# Side chains at a minibinder interface with a thioester hydrolase

The starting design was a 63-residue minibinder against a YbgC/YbaW family acyl-CoA thioester hydrolase from Oscillospiraceae. Nothing was measured: every structure and outcome here is a computed prediction.

Target sequence: MNEYKPYRRKAYYYETDRMDIVHHSNYVRWLEEARVDMMEQLGCPFDFTEKHGIVSPVLSVSCEYKYPVRFGDEFEVNCHLLSFNGCKFELEYEVTNLTTGQLSLIAKTSHCFTGTDLRPIRMQKKFPQLYDNLLKALEDKGE

Starting design: GAEARAKLNATATSEEKDGTVTVHVEVPLPENPAALKGVTWDDFGELILEKYDERWRAREAAQ

Modelled complex:
Amino acid sequence: MNEYKPYRRKAYYYETDRMDIVHHSNYVRWLEEARVDMMEQLGCPFDFTEKHGIVSPVLSVSCEYKYPVRFGDEFEVNCHLLSFNGCKFELEYEVTNLTTGQLSLIAKTSHCFTGTDLRPIRMQKKFPQLYDNLLKALEDKGE
Amino acid sequence: GAEARAKLNATATSEEKDGTVTVHVEVPLPENPAALKGVTWDDFGELILEKYDERWRAREAAQ
């Protein structure tokens, strides 16, 4: 079960090509926006982790393009945690075109918590509360 | 940016099935963490777009 609210907004004109279809690279930007929003809801806000010298570089992106989002459509990104081992984590995203009712994109990303030196860190030791927050998010996703 | 993408040892694949196109871009966990310096979500988006566009161009060339 998702505990957190999906990320919603409208596709803007500058995100679309000449045929009013959202450019495929812009979906990746929406994933980043949704991840930032979800992490804040999980008690791991981006400004807090950066203040403490923690970053989470992206290691992979997988996008399954099903149906377009067009200029002016409203869409929703449902982002949730798939796995977390204390350093590396995976997220799954579902982009739904709320205007047409179609599932637009299924995506997955993977990341690793690092210091500013980009070396992996163990979150259980470094930030046990954030570690616990992410484990709780996995439990709430289901078995 | 473009310089970071040129240095990125990424694997990119695509597949099309039943009208659905799937693109996957992955950077292997680097032996040298500095290899991730300057790599952004936009870099991944551009790599995805390049792979997606290759599929379309290949279909057009075959016609």

The binder's second strand ran alongside a target strand, with V21, V23, V25 and V27 making backbone hydrogen bonds to target Y65, C63, V61 and L59, respectively. The following loop placed L29 on target L59, P33 on target L118 and R119, and L36 on target P57. In the second helix, W41 lay among target residues including E32, R35, V58 and H111, while Y52 met target H24 and Y65.

## 1. L36->Y

With the loop swap L36->Y, computed binding went up sharply. Tyrosine kept leucine's contact with target P57, reached target L118 and hydrogen-bonded to the backbone of target V58. A ring tipped with a hydroxyl plausibly suited this mix of nonpolar side chains and exposed backbone. Binder L29, P30 and P33 also gained contacts, and the variant became the current lead.

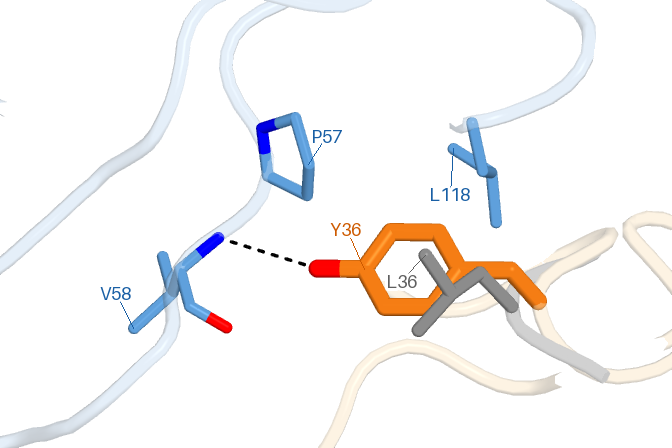
L36->Y, with the old side chain gray and overlaid on the new pose, the new one orange, and target P57, V58 and L118 blue. Here and below, any dashes link polar atoms that lie close in one sampled model; a bond that most other predictions lack is treated as absent in the text.

## 2. E31->D

The loop swap E31->D left computed binding about level, and was not kept. Glutamate had only grazed target R119, so little was probably lost when the shorter aspartate made no lasting contact.

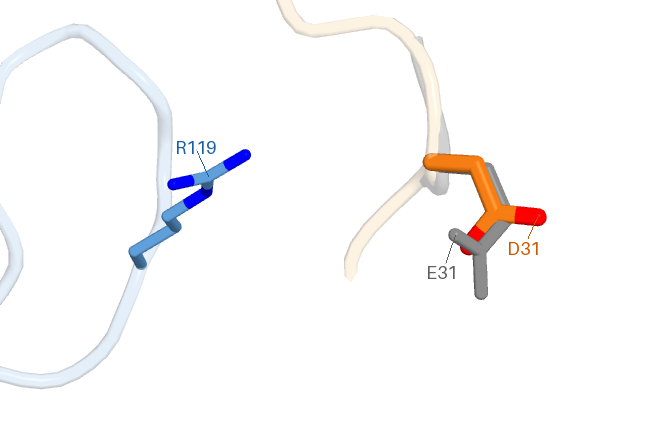
E31->D beside target R119.

## 3. V21->I

The strand variant V21->I was predicted to bind better and became the current lead. Both residues are beta-branched, a shape that favors strands, and both made the same backbone hydrogen bond to target Y65. The contacts did not explain the gain.

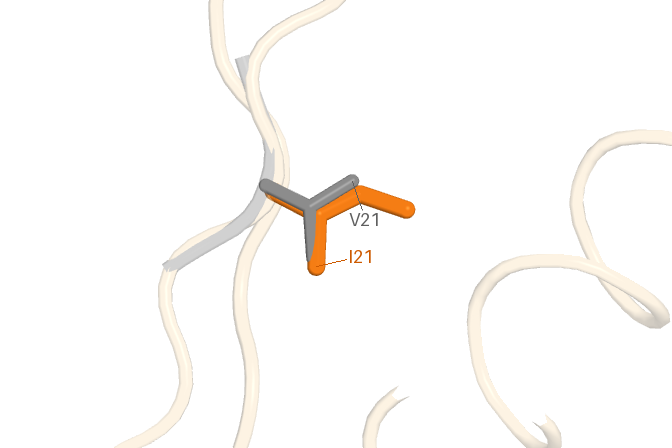
V21->I, with no target residue near enough to draw.

## 4. A2->P

A2->P made no real difference to computed binding and was set aside. Neither residue at this position in the first helix engaged the target steadily.

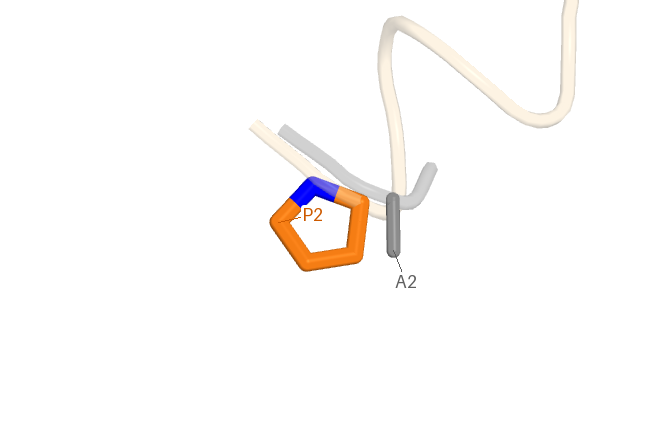
A2->P, with no target residue within drawing range.

## 5. I21->Y, Y36->N, L49->E, Y52->L

Combining I21->Y, Y36->N, L49->E and Y52->L sent computed binding far down. Binder Y21 preserved the strand pairing, and E49 in the helix gained hydrogen bonds to the backbone of target H24 and S25. However, N36 gave up target P57 and V58, while L52 lost the hydrogen bond to target H24 and the packing on target Y65. These losses may have outweighed the gains, but no swap could be singled out.

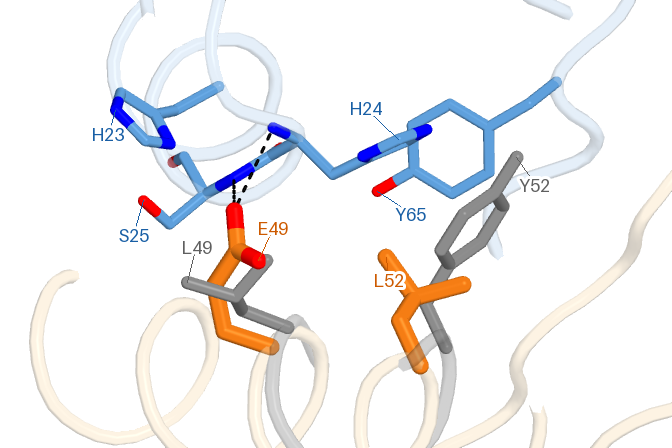
L49->E and Y52->L near target H23, H24, S25 and Y65.

## 6. V27->P, L29->G, P33->F, Y36->F

The variant carrying V27->P, L29->G, P33->F and Y36->F was predicted to bind much worse. Proline lacks a backbone NH, and P27 lost the strand's hydrogen bond to target L59. In the loop, F33 spread over a patch including target P57, L59 and C112, but G29 and F36 disengaged. Both strand and loop changes may have contributed.

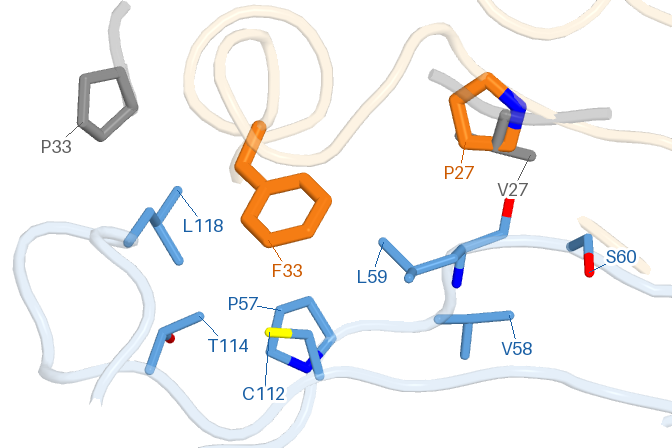
P33->F and V27->P near target P57, L59, C112 and L118, with the old binder overlaid.

## 7. Y36->G

Computed binding went down with Y36->G. Glycine merely brushed target L118, losing the packing on target P57 and the hydrogen bond to target V58. This suggested that tyrosine helped anchor the loop in this pose.

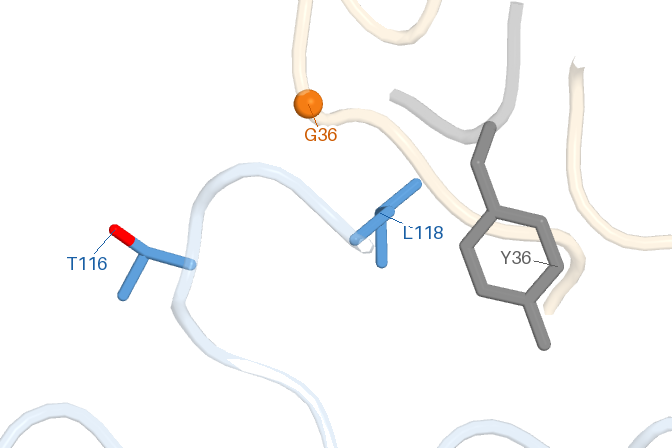
Y36->G near target T116 and L118, with the old binder overlaid.

## 8. L29->R

The loop swap L29->R lowered computed binding. Leucine had rested against target P57 and L59, whereas arginine found no stable partner. A long, charged side chain was probably a poor match for that nonpolar surface.

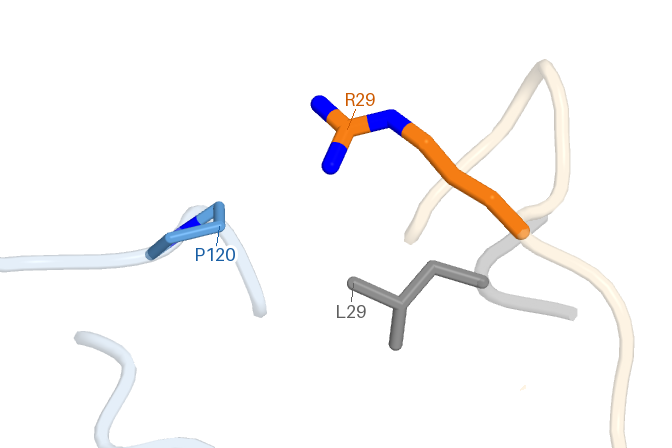
L29->R near target P120, with the old binder overlaid.

## 9. L29->V, P33->E, Y36->Q, W41->F

Together, L29->V, P33->E, Y36->Q and W41->F brought computed binding down steeply. The replaced loop residues had covered target P57, L59 and L118, and W41 had filled the site around target V58 and H111. Reduced nonpolar packing was a possible cause, but the binder could not be placed reliably enough to read new contacts.

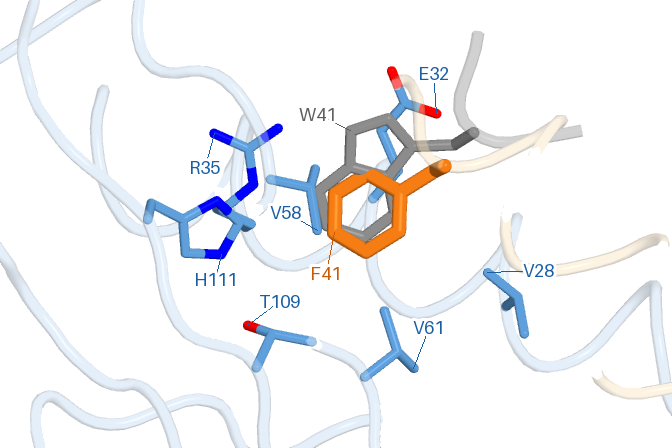
W41->F among target V28, E32, R35, V58 and H111.

## 10. I21->K, E26->Y, F44->A, E46->Q

With I21->K, E26->Y, F44->A and E46->Q, the binder was predicted to bind far worse. In the current lead, I21 paired with target Y65 and helix residue F44 leaned on target V58, while E26 and E46 were peripheral. The new placement was too uncertain to show which swap mattered.

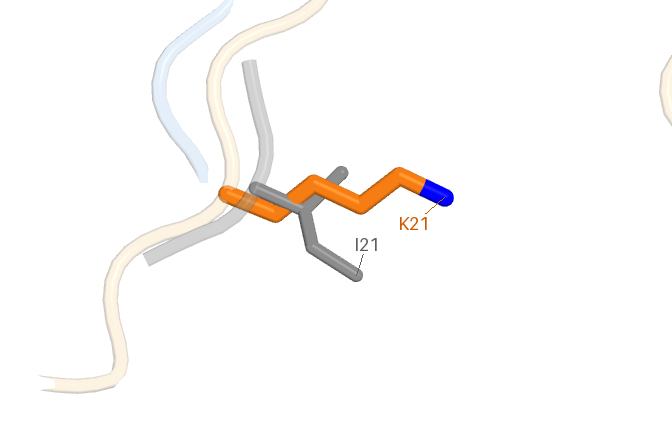
I21->K, with no target residue close enough to show.

## 11. T20->V

Computed binding held roughly steady after the strand swap T20->V, and the current lead stayed. These similarly shaped residues both lay against target E64, suggesting that threonine's hydroxyl added little.

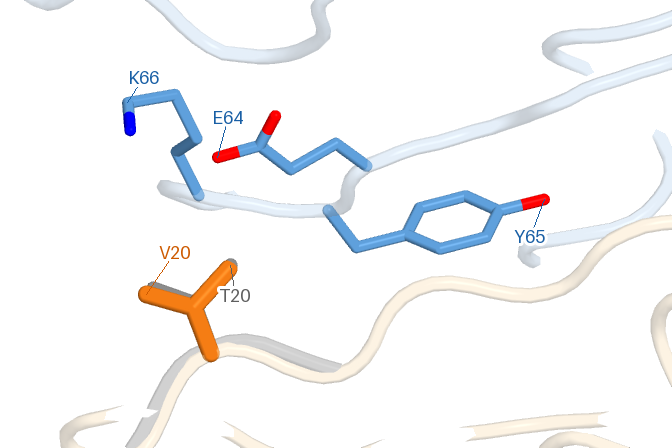
T20->V beside target E64, Y65 and K66.

## 12. P30->V

P30->V caused a large fall in computed binding. Valine lost proline's contact with target L118. Binder L29 also left target P57, and Y36 lost its hydrogen bond to target V58. Proline restricts the backbone and may have held the loop in a shape that positioned its neighbors.

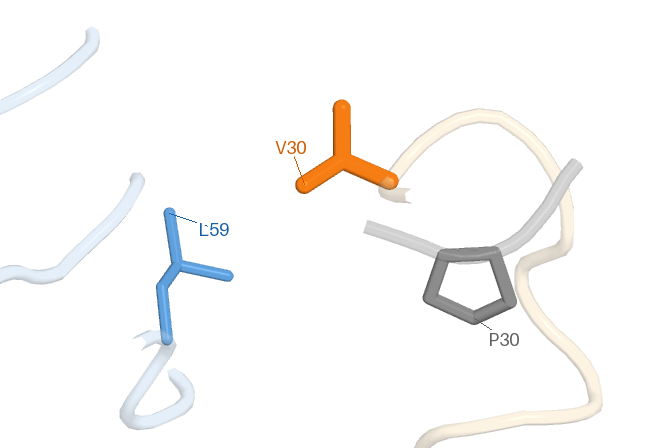
P30->V near target L59, with the old binder overlaid.

## 13. N32->D, W41->A, E46->A, Y52->E

For N32->D, W41->A, E46->A and Y52->E together, computed binding went up, and all four entered the current lead. The binder shifted on the target. A41 sat against target V55 and P57, away from tryptophan's broad site. E52 touched target H24 and V28 and hydrogen-bonded to target Y65, whose hydroxyl is a natural partner for a carboxylate. D32 and A46 made no persistent contact.

Binder L29 meanwhile exchanged target P57 for C112 and T114. A smaller residue at position 41 may have let the helix settle differently, but no variant isolated the source of the gain.

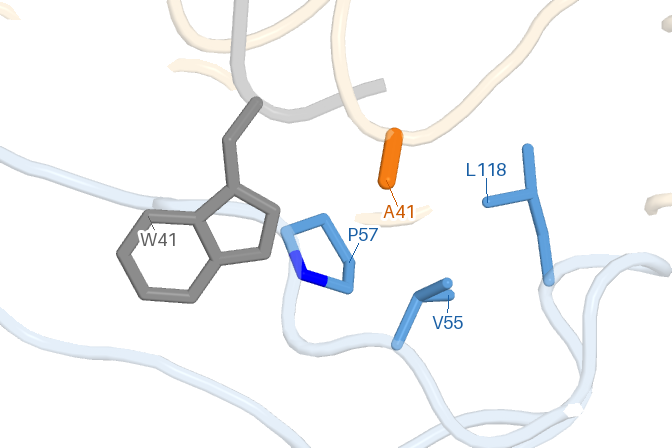
W41->A near target V55, P57 and L118, with the old binder overlaid.

## 14. V27->L

The strand variant V27->L was predicted to bind worse. Its backbone hydrogen bond to target L59 survived, but helix residues I48 and L49 lost contact with target S60 and S25, respectively. Leucine's extra reach may have disturbed the fit between strand and helix.

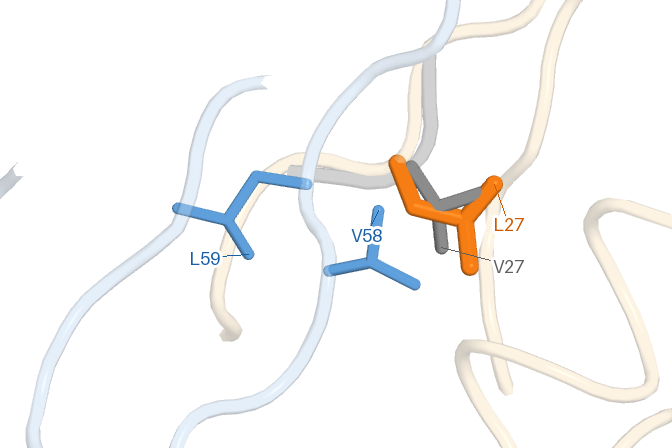
V27->L beside target V58 and L59.

## 15. A41->V

After A41->V, computed binding dropped sharply. This helix position left target V55 and P57 for target V28, R29 and E32. Branched valine may not have fitted alanine's seat, though size alone was no explanation, since earlier leads had accommodated tryptophan in a different pose.

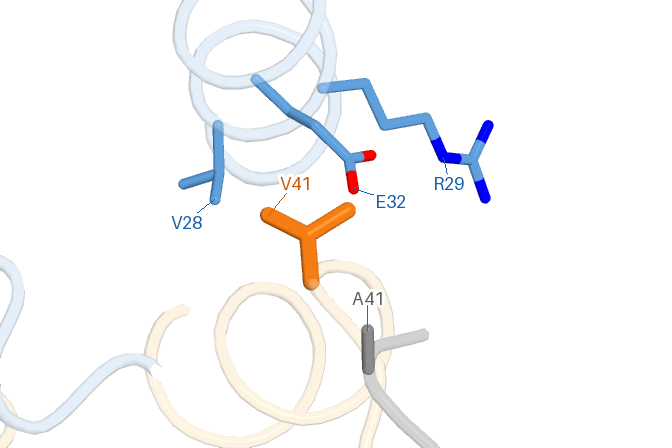
A41->V near target V28, R29 and E32, with the old binder overlaid.

## 16. T20->N, T22->K, A34->Q, T40->W

Computed binding went far down with T20->N, T22->K, A34->Q and T40->W. Both strand threonines had contacted target E64, while loop residues A34 and T40 had skimmed target R119 and L118. Lost beta-branching or added loop bulk could have been responsible, but no dependable pose emerged to tell.

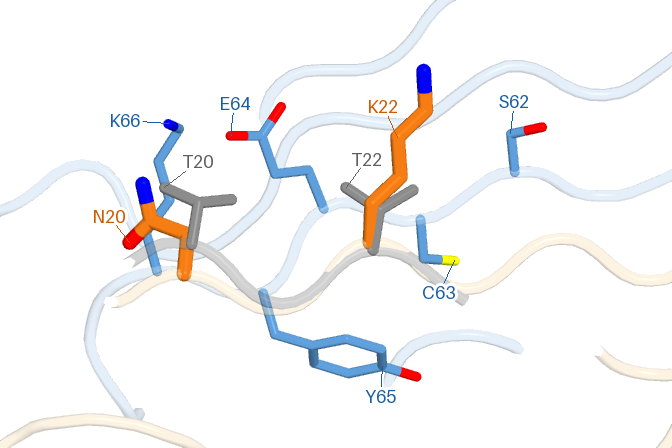
T20->N and T22->K along target S62 to K66.

## 17. T22->I

The strand variant T22->I was predicted to bind much worse. Isoleucine still touched target E64, but the binder moved: T20, V23 and L29 lost their packing on target E64, Y65 and C112, respectively, despite new loop contacts elsewhere. Small, polar threonine may have been a better neighbor for the charged glutamate.

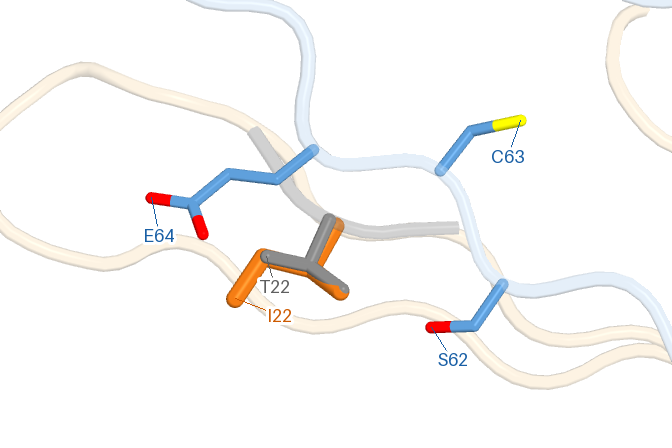
T22->I beside target S62, C63 and E64.

## 18. V23->A

V23->A left computed binding essentially unchanged and was not adopted. Alanine kept the strand's hydrogen bond to target C63 but no longer reached target Y65. Binder I21 picked up that packing, and binder H24 hydrogen-bonded to target S62, perhaps compensating.

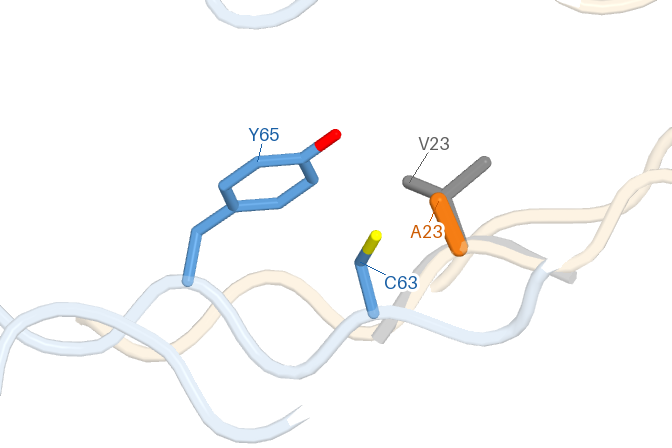
V23->A beside target C63 and Y65.

## The final design

The best design was variant 13, carrying V21->I, N32->D, L36->Y, W41->A, E46->A and Y52->E. It was predicted to bind far better than the start, with a confidently modelled interface.

Final sequence: GAEARAKLNATATSEEKDGTITVHVEVPLPEDPAAYKGVTADDFGALILEKEDERWRAREAAQ

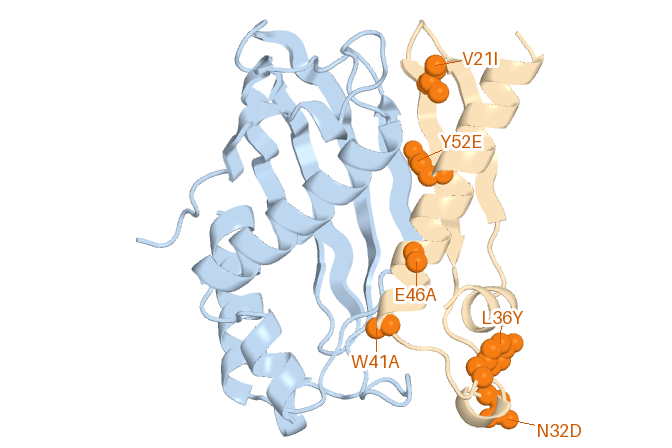
The final complex, with the target pale blue, the binder pale orange and side chains changed from the start as orange spheres.

## What the predictions favored

The predictions favored a binder strand paired through positions 21, 23, 25 and 27 with target Y65, C63, V61 and L59. Isoleucine was preferred to valine at 21, threonine to isoleucine at 22, and valine to leucine at 27. Position 20 tolerated valine, and 23 tolerated alanine.

In the binder's loop, they favored nonpolar L29 against target L59, and proline at 30. Tyrosine at 36 outperformed leucine and glycine in the earlier pose, although it was not among the main contacts after the shift.

The favored helix set small A41 against target V55 and P57, nonpolar F44 and I48 around target V58, and L49 near target V28. Binder E52 and D53 supplied hydrogen bonds to target Y65 and H23, and W56 covered target H24 and Y65. Most of these helix positions were never varied alone.

The predictions argued against arginine at binder position 29, valine at 30 or 41, and added bulk at 22 or 27. Proline at 27 cost a pairing hydrogen bond and also looked best avoided, though it appeared only alongside other swaps.